Student: The target is large ribosomal subunit protein bL25: MKFEAVVRTDLGKGASRRLRHANQFPAIVYGGEEVPVAIVLDHDSVINQMDKPAFYEVITLVIDGKEVQVKPQDIQRHPYKPKVNHMDFKRV

The starting nanobody, numbered sequentially along its chain, is: QWQLVESGGGLVQAGGSLRLSCTASGFDVDEYFMGWYRQTAGNEREWVAWIFESGVTDYADSVKGRFTISRDNAKNTVYLQMNSLKPEDTAVYYCAAIVQRGQTAERKLYWGQGTPVTVSS

In silico complex, binder last:
Amino acid sequence: MKFEAVVRTDLGKGASRRLRHANQFPAIVYGGEEVPVAIVLDHDSVINQMDKPAFYEVITLVIDGKEVQVKPQDIQRHPYKPKVNHMDFKRV
Amino acid sequence: QWQLVESGGGLVQAGGSLRLSCTASGFDVDEYFMGWYRQTAGNEREWVAWIFESGVTDYADSVKGRFTISRDNAKNTVYLQMNSLKPEDTAVYYCAAIVQRGQTAERKLYWGQGTPVTVSS
Repeated sequence: MKFEAVVRTDLGKGASRRLRHANQFPAIVYGGEEVPVAIVLDHDSVINQMDKPAFYEVITLVIDGKEVQVKPQDIQRHPYKPKVNHMDFKRV
Repeated sequence: QWQLVESGGGLVQAGGSLRLSCTASGFDVDEYFMGWYRQTAGNEREWVAWIFESGVTDYADSVKGRFTISRDNAKNTVYLQMNSLKPEDTAVYYCAAIVQRGQTAERKLYWGQGTPVTVSS
């Protein structure tokens, strides 16, 4: 299971709202020996896989062309809509 | 101008507790990745803990269960509660922030000046 991701150019609540309006959402990748990185994921590409057990195991993120093995840790969802607001990934 | 100022270091006996503080100015602590590193003489800085903008935390294995990172957004301050301290925890503790911005999404670590902690046996 593999998702394309882009490193974020802007952080903060305003930038995160603009991503969500563009059918994207912010995420973080942390753990291992590298410093944490803030990324952008395509909402529909991810949510369409979130009902599958394999999503909650080790998955692959392609961050600016580099493959990173991660495990989802925390998912922040919209209170009224089937939308993801934020997601955390830990490197394996 | 961005600043990180650590405080709360000192001398404590093994088994004791200390709470370190890191007050930020020029930016909000809940908008960036905040953390703590520590350094012993002659060694590189060692990562201790992160608190992410989402509120998620992560810890080095050597401190899990003993140290807790937290923040108070009203005071623009990040804390490191250090319990069950050991002589091996003796180090200079540095607050850190990861800034990720600009057209290339450049990531930079910003450091405070450090606060020394000594744990005596």

Tutor: All the structures and binding effects here are computed, not measured.

Student: In the first round, does the binder pair Q100M and R107L raise, lower or preserve binding?

Tutor: It lowers predicted binding, so the start remains the running best. Both CDR3 residues originally hydrogen-bond to target backbone, Q100 at R8 and A38, and R107 at V35 and P36. Methionine and leucine side chains cannot make those bonds, which may explain the loss, but the variant has no reliable pose to inspect.

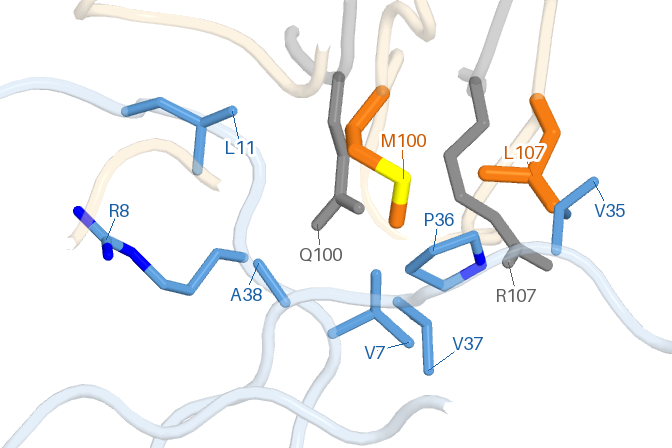
Q100M and R107L near target R8, V35, P36 and A38, with old side chains gray, new ones orange and target residues blue. Each close-up shows one of several predicted models, with close polar atoms joined by dashes; some don't hold up in repeat predictions, and the text doesn't count them.

Student: Do I98L and T104P weaken the interaction?

Tutor: No, it is predicted to tighten, and both replacements enter the running best. In CDR3, I98 rests against target P36, while leucine reaches V35 as well. Position 104 makes no lasting contact either way. Broader hydrophobic coverage could help, as could proline stiffening the loop; this round cannot separate them.

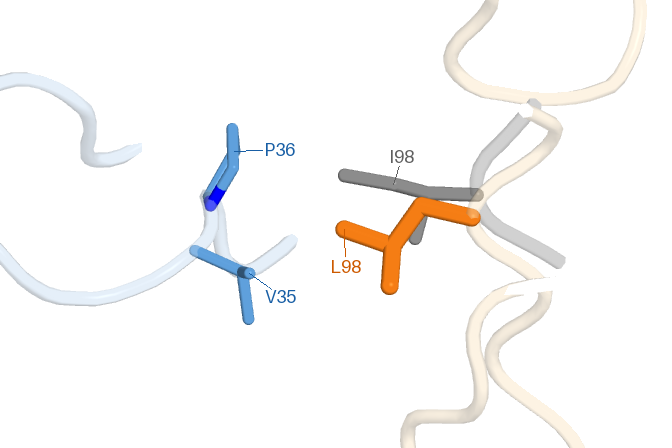
I98L beside target V35 and P36.

Student: Could S54F cost the binder some of its grip?

Tutor: No, the modelled grip tightens, and S54F is carried forward. Serine in this CDR2 position touches only target H86. Phenylalanine keeps that contact, adds target S16 and P26, and hydrogen-bonds through its backbone to Q76. The large ring probably covers surface that serine leaves open.

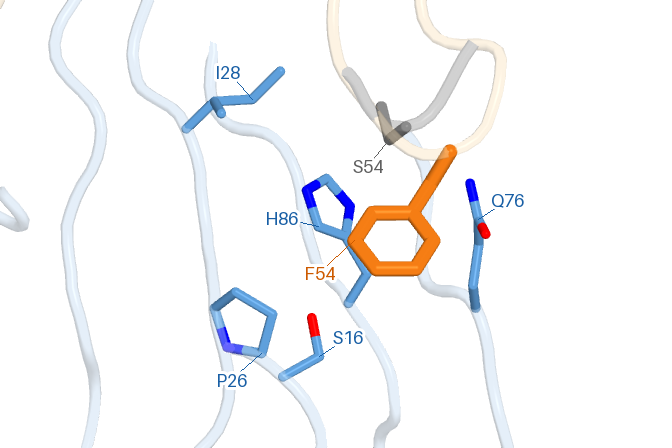
S54F among target S16, P26, Q76 and H86.

Student: Before I put R107S on the order sheet, does it hurt binding?

Tutor: No, it's predicted to be essentially neutral, and the running best keeps R107. Arginine lies against target V35 and V37 and bonds to the V35 backbone, whereas serine only grazes V35. Binder E53 also loses target I28 and H86. Either these contacts are worth little, or removing a positive charge near target R91 offsets their loss.

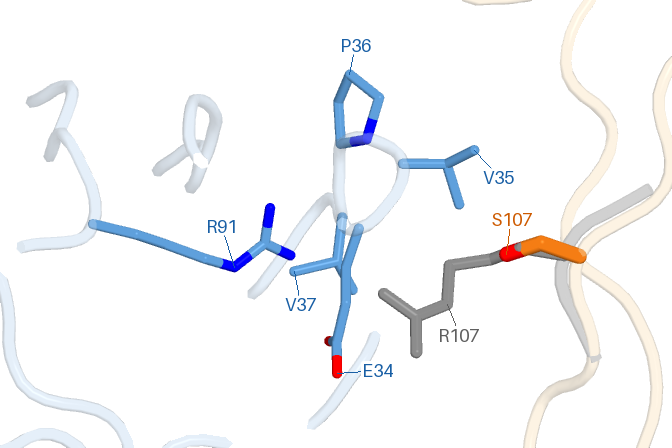
R107S near target V35, V37 and R91.

Student: Do F52W and R101Q raise, lower or preserve binding?

Tutor: They lower predicted binding sharply, and neither is kept. In CDR2, F52 sits against target I28, Y30 and P36. Tryptophan retains I28 but trades the other two for H86, suggesting it is too bulky for the same spot. Binder R101 only brushes target T9, and glutamine holds no contact, so F52W is the likelier cause, though it is not isolated.

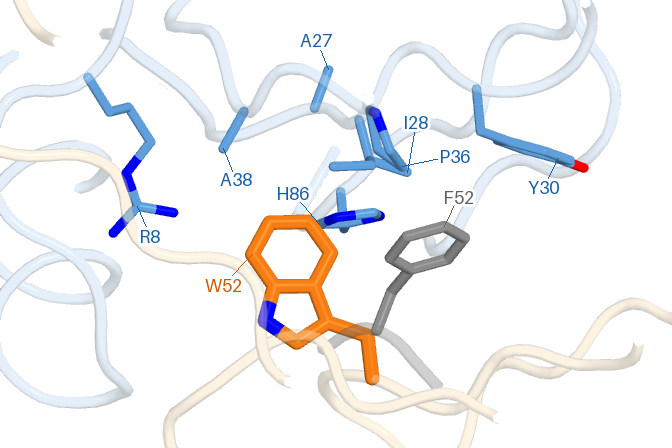
F52W with target I28, Y30, P36 and H86.

Student: Does W50M weaken the interaction?

Tutor: Yes, the computed interaction weakens, so W50 stays. This CDR2 tryptophan presses on target P36, which methionine hardly reaches. Aromatic faces pair well with proline rings, and a slim, flexible chain is probably a poor substitute. Binder E53 loses contacts too, but the same losses accompany the neutral R107S.

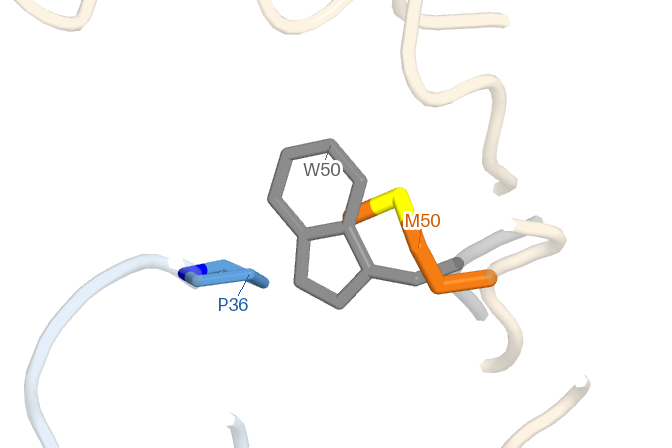
W50M beside target P36.

Student: Could D30L and L98F cost the binder some grip?

Tutor: Yes, the predicted grip loosens, and both are dropped. In CDR1, position 30 merely skims the target, at L11 before and G12 after. At binder position 98, phenylalanine keeps target V35 but gives up P36. Leucine may fit that pair better, though D30L could contribute.

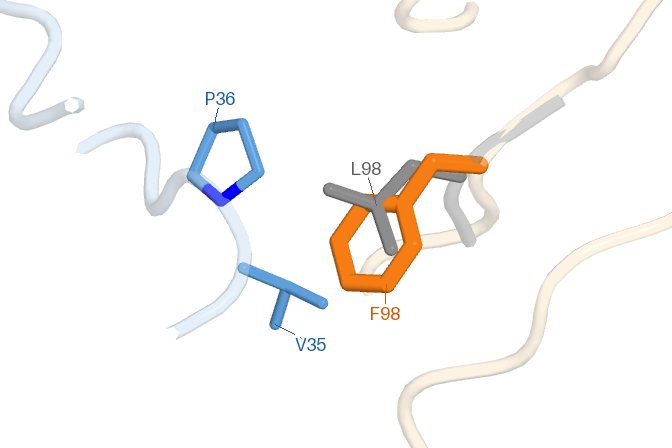
L98F next to target V35 and P36.

Student: Before I order F52L with R107G, do they hurt binding?

Tutor: No, they actually help in the prediction, and both join the running best. L52 meets the same target residues as phenylalanine: I28, Y30 and P36. G107 gives up arginine's contacts, along with its charge near target R91. Meanwhile binder W50 gains target V35, and binder F54 gains target A27, although hydrogen bonds to target H86 and Q76 disappear. The smaller side chains may let CDR2 settle more snugly, but neither earns the credit alone.

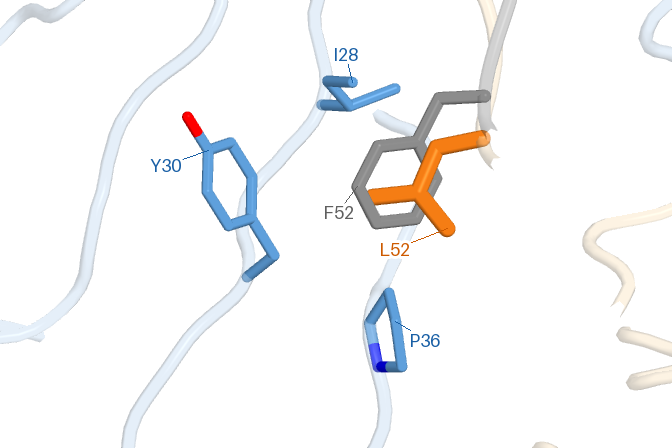
F52L against target I28, Y30 and P36.

Student: Is binding raised, lowered or preserved by V56I and G107R?

Tutor: Lowered, by prediction, so the running best stands. Isoleucine at CDR2 position 56 touches target I28, Y30 and D88 just as valine does, and the restored arginine reaches V35 and V37. However, binder F54 comes away from target P26, A27 and I28. Added bulk at either site may displace that ring.

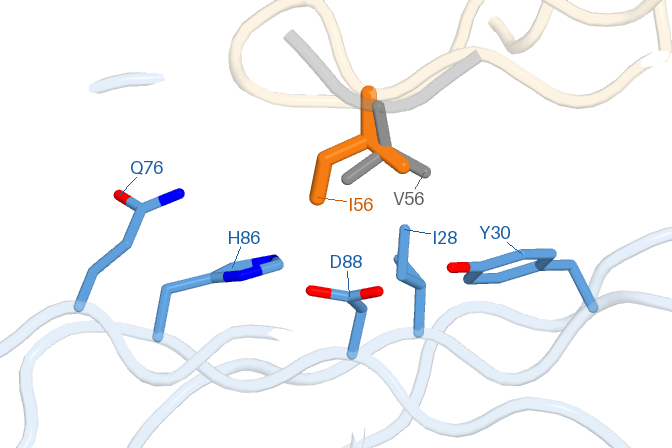
V56I among target I28, Y30 and D88.

Student: Do W50M and L52V together weaken the interaction?

Tutor: Yes, the modelled interaction weakens greatly, and neither is retained. The binder shifts: position 50 leaves target V35 and P36 for Y30, and position 52 leaves I28, Y30 and P36 for H86. W50M is already unfavorable alone, and shortening its neighbor plausibly removes more of the hydrophobic surface that seats CDR2.

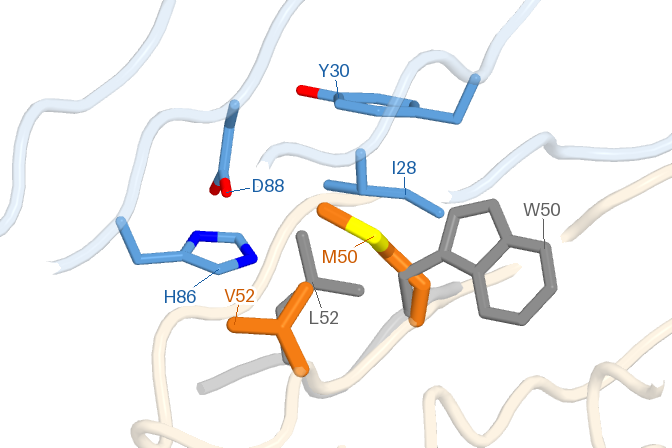
W50M and L52V near target I28, Y30 and H86, with the old binder laid onto the new pose.

Student: Could F54Y and V56G loosen the binder's hold?

Tutor: Yes, the predicted hold is far looser, so both are set aside. F54 lies on target P26, A27, I28 and H86, but in the altered pose tyrosine meets R20 instead. Glycine loses valine's contacts with target I28, Y30 and D88 and only grazes Q76. The added hydroxyl, the missing valine side chain or both could be responsible.

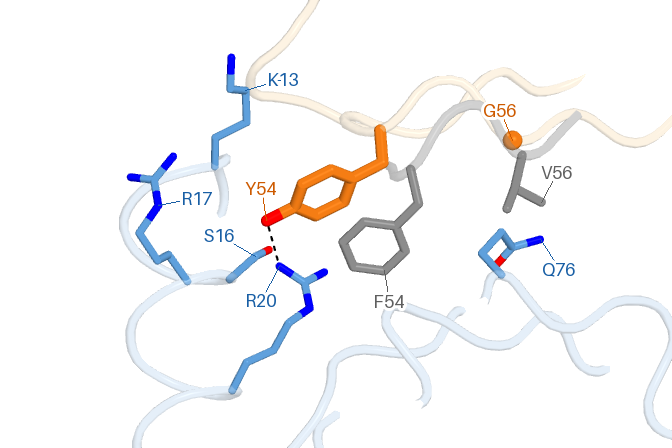
F54Y and V56G near target R20 and Q76, with the old binder laid onto the new pose.

Student: Before F54S and L98P go on the order sheet, do they hurt binding?

Tutor: Yes, predicted binding suffers, and the running best is unchanged. The binder moves, with S54 hydrogen-bonding to target D88 and P98 touching target L11 in place of V35 and P36. The new polar bond apparently cannot repay the lost packing of the ring and the leucine, and proline may also reshape CDR3.

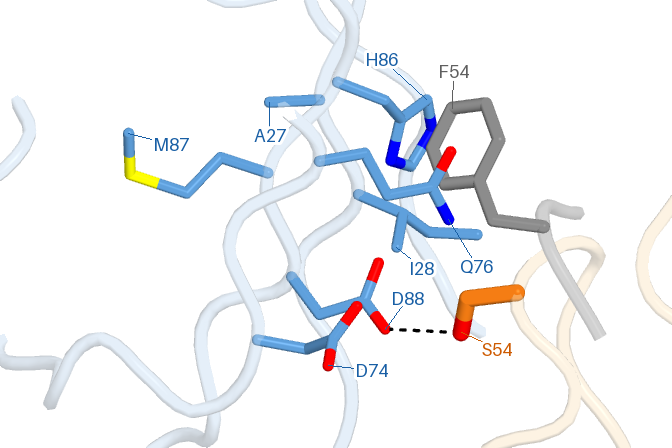
F54S with target A27, I28, H86 and D88.

Student: Do V56I and P104D raise, lower or preserve binding?

Tutor: They lower computed binding, and neither goes forward. I56 again keeps target I28, Y30 and D88, while position 104 has no stable contact before or after. Binder F54 again loses target P26 and A27. Seeing this in both V56I rounds suggests that one extra methyl group disturbs the nearby ring, although losing the proline may matter too.

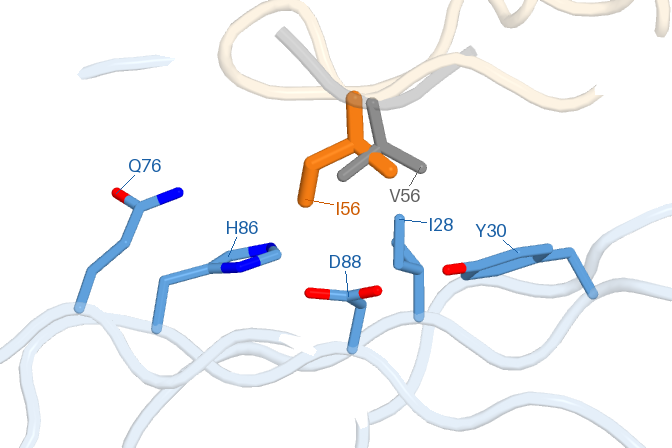
V56I beside target I28, Y30, H86 and D88.

Student: Do F33Y and V56W weaken the interaction?

Tutor: Yes, severely in the prediction, so both are discarded. F33 in CDR1 spans a nonpolar target patch of L11, I28, P36, V37 and A38. With the binder repositioned, tyrosine keeps only I28 of these and hydrogen-bonds to target R8 and H86. W56 leaves valine's site for target R20, Q76, N85 and H86. These new contacts seem to reflect a poorer fit, which either replacement might cause.

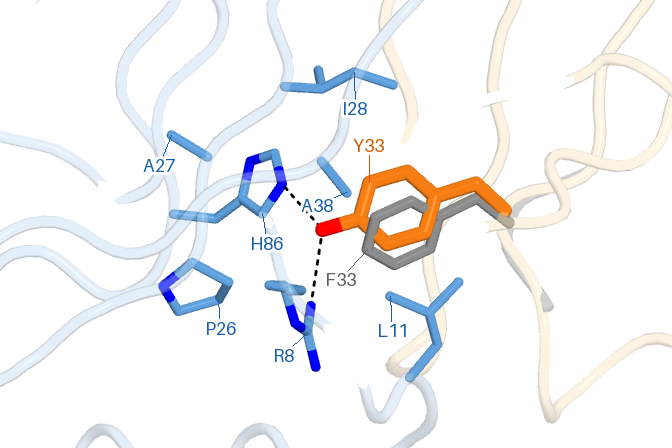
F33Y near target R8, I28 and H86, with the old binder laid onto the new pose.

Student: Could F54G and R101G cost the binder some grip?

Tutor: Yes, the expected grip loosens a great deal, and neither is adopted. G54 holds nothing where the ring covered target P26, A27, I28 and H86. Position 101 just brushes target T9 with either residue, so the missing phenylalanine is the more plausible cause.

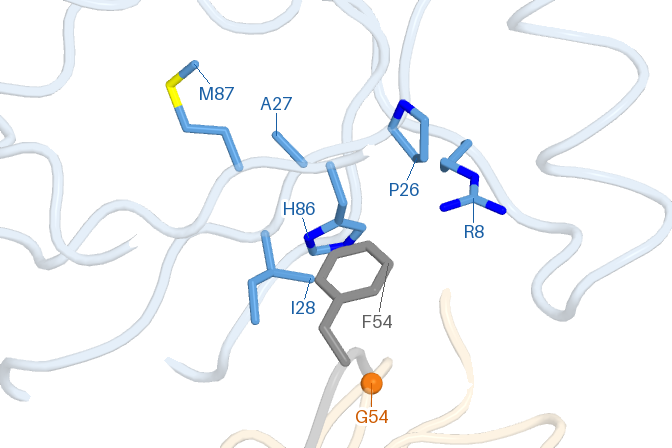
F54G with target P26, A27, I28 and H86.

Student: Before I order W50G, does it hurt binding?

Tutor: Yes, predicted binding suffers badly, and W50 remains. Glycine removes the whole side chain that covers target V35 and P36, and no dependable pose emerges. Alongside the milder loss with methionine alone, this suggests that the site needs a broad side chain.

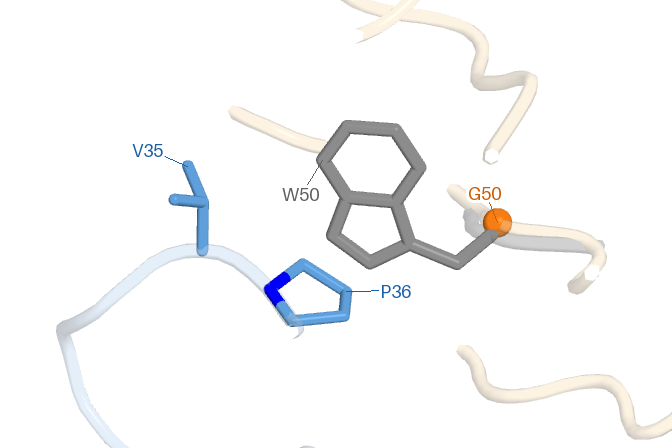
W50G by target V35 and P36, with the variant laid onto the earlier pose.

Student: Does D58G raise, lower or preserve binding?

Tutor: It lowers modelled binding drastically, so D58 is kept. This CDR2 aspartate leans on target Y30 and forms a salt bridge with target K90. Glycine has no side chain for either role, which probably explains the result, though its pose is too uncertain to read and added flexibility could contribute.

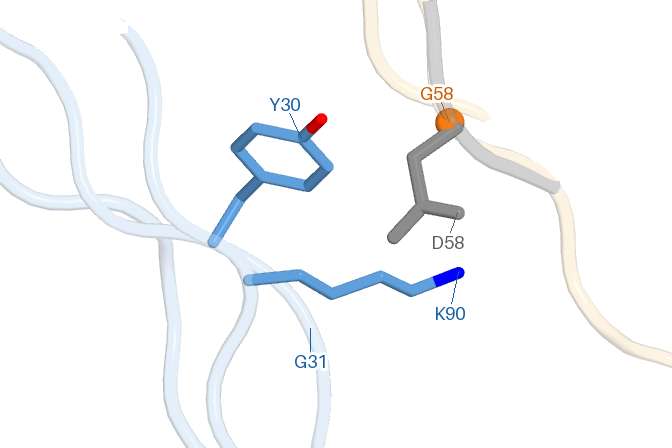
D58G by target Y30 and K90, with the variant laid onto the earlier pose.

Student: Do F54V and V56L weaken the interaction?

Tutor: Yes, it is predicted to be much weaker, and the running best holds. The variant cannot be placed with confidence, so there are no new contacts to explain this. Valine may be too short to span target P26, A27, I28 and H86, and leucine may fit poorly against I28, Y30 and D88.

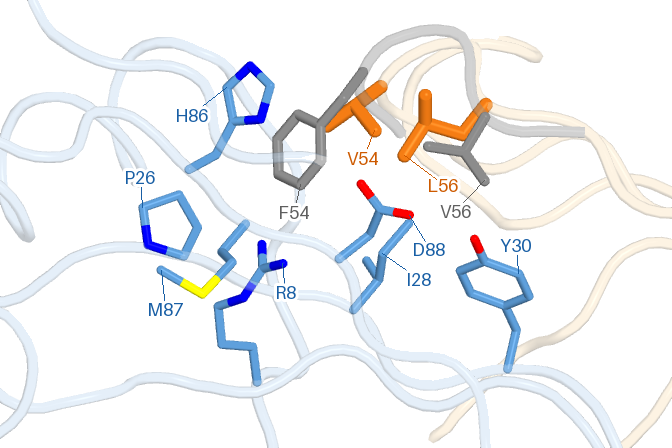
F54V and V56L near target P26, I28, Y30, H86 and D88, with the variant laid onto the earlier pose.

Student: Which design is best overall?

Tutor: The one carrying F52L, S54F, I98L, T104P and R107G, which has a confidently modelled interface and far better predicted binding than the start: QWQLVESGGGLVQAGGSLRLSCTASGFDVDEYFMGWYRQTAGNEREWVAWILEFGVTDYADSVKGRFTISRDNAKNTVYLQMNSLKPEDTAVYYCAALVQRGQPAEGKLYWGQGTPVTVSS

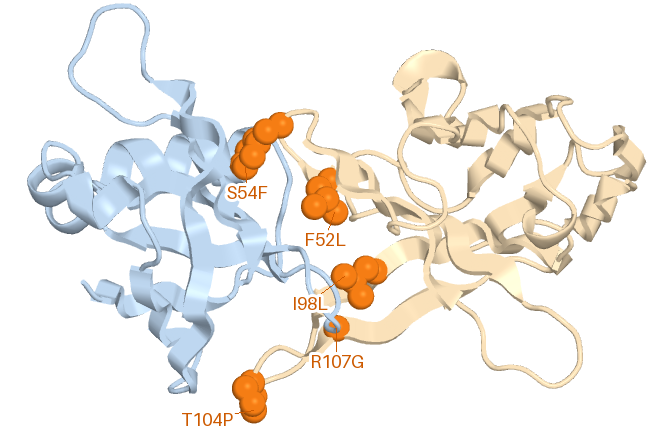
The whole final complex, with the target pale blue, the binder pale orange and side chains that differ from the start as orange spheres.

Student: What does this target want from a binder?

Tutor: The predictions favor closely sized hydrophobic side chains over target P26 to Y30 and V35 to A38. CDR2 supplies most of them: a broad W50 on target V35 and P36, a moderate L52 on I28, Y30 and P36, an aromatic F54 on P26 to I28 and H86, and a compact V56 on I28, Y30 and D88. Binder F33 and L98 extend that cover, and the acidic D58 pairs with target K90. Single replacements support W50, F54 and D58; the other preferences are inferred from pairs.

Binder positions 104 and 107 need no direct contact, and the best design has proline and glycine there. The predictions argue against stripping the side chains from 50, 54 or 58 and, more tentatively, against tryptophan or valine at 52, enlarging 56, or adding a hydroxyl to the rings at 33 and 54.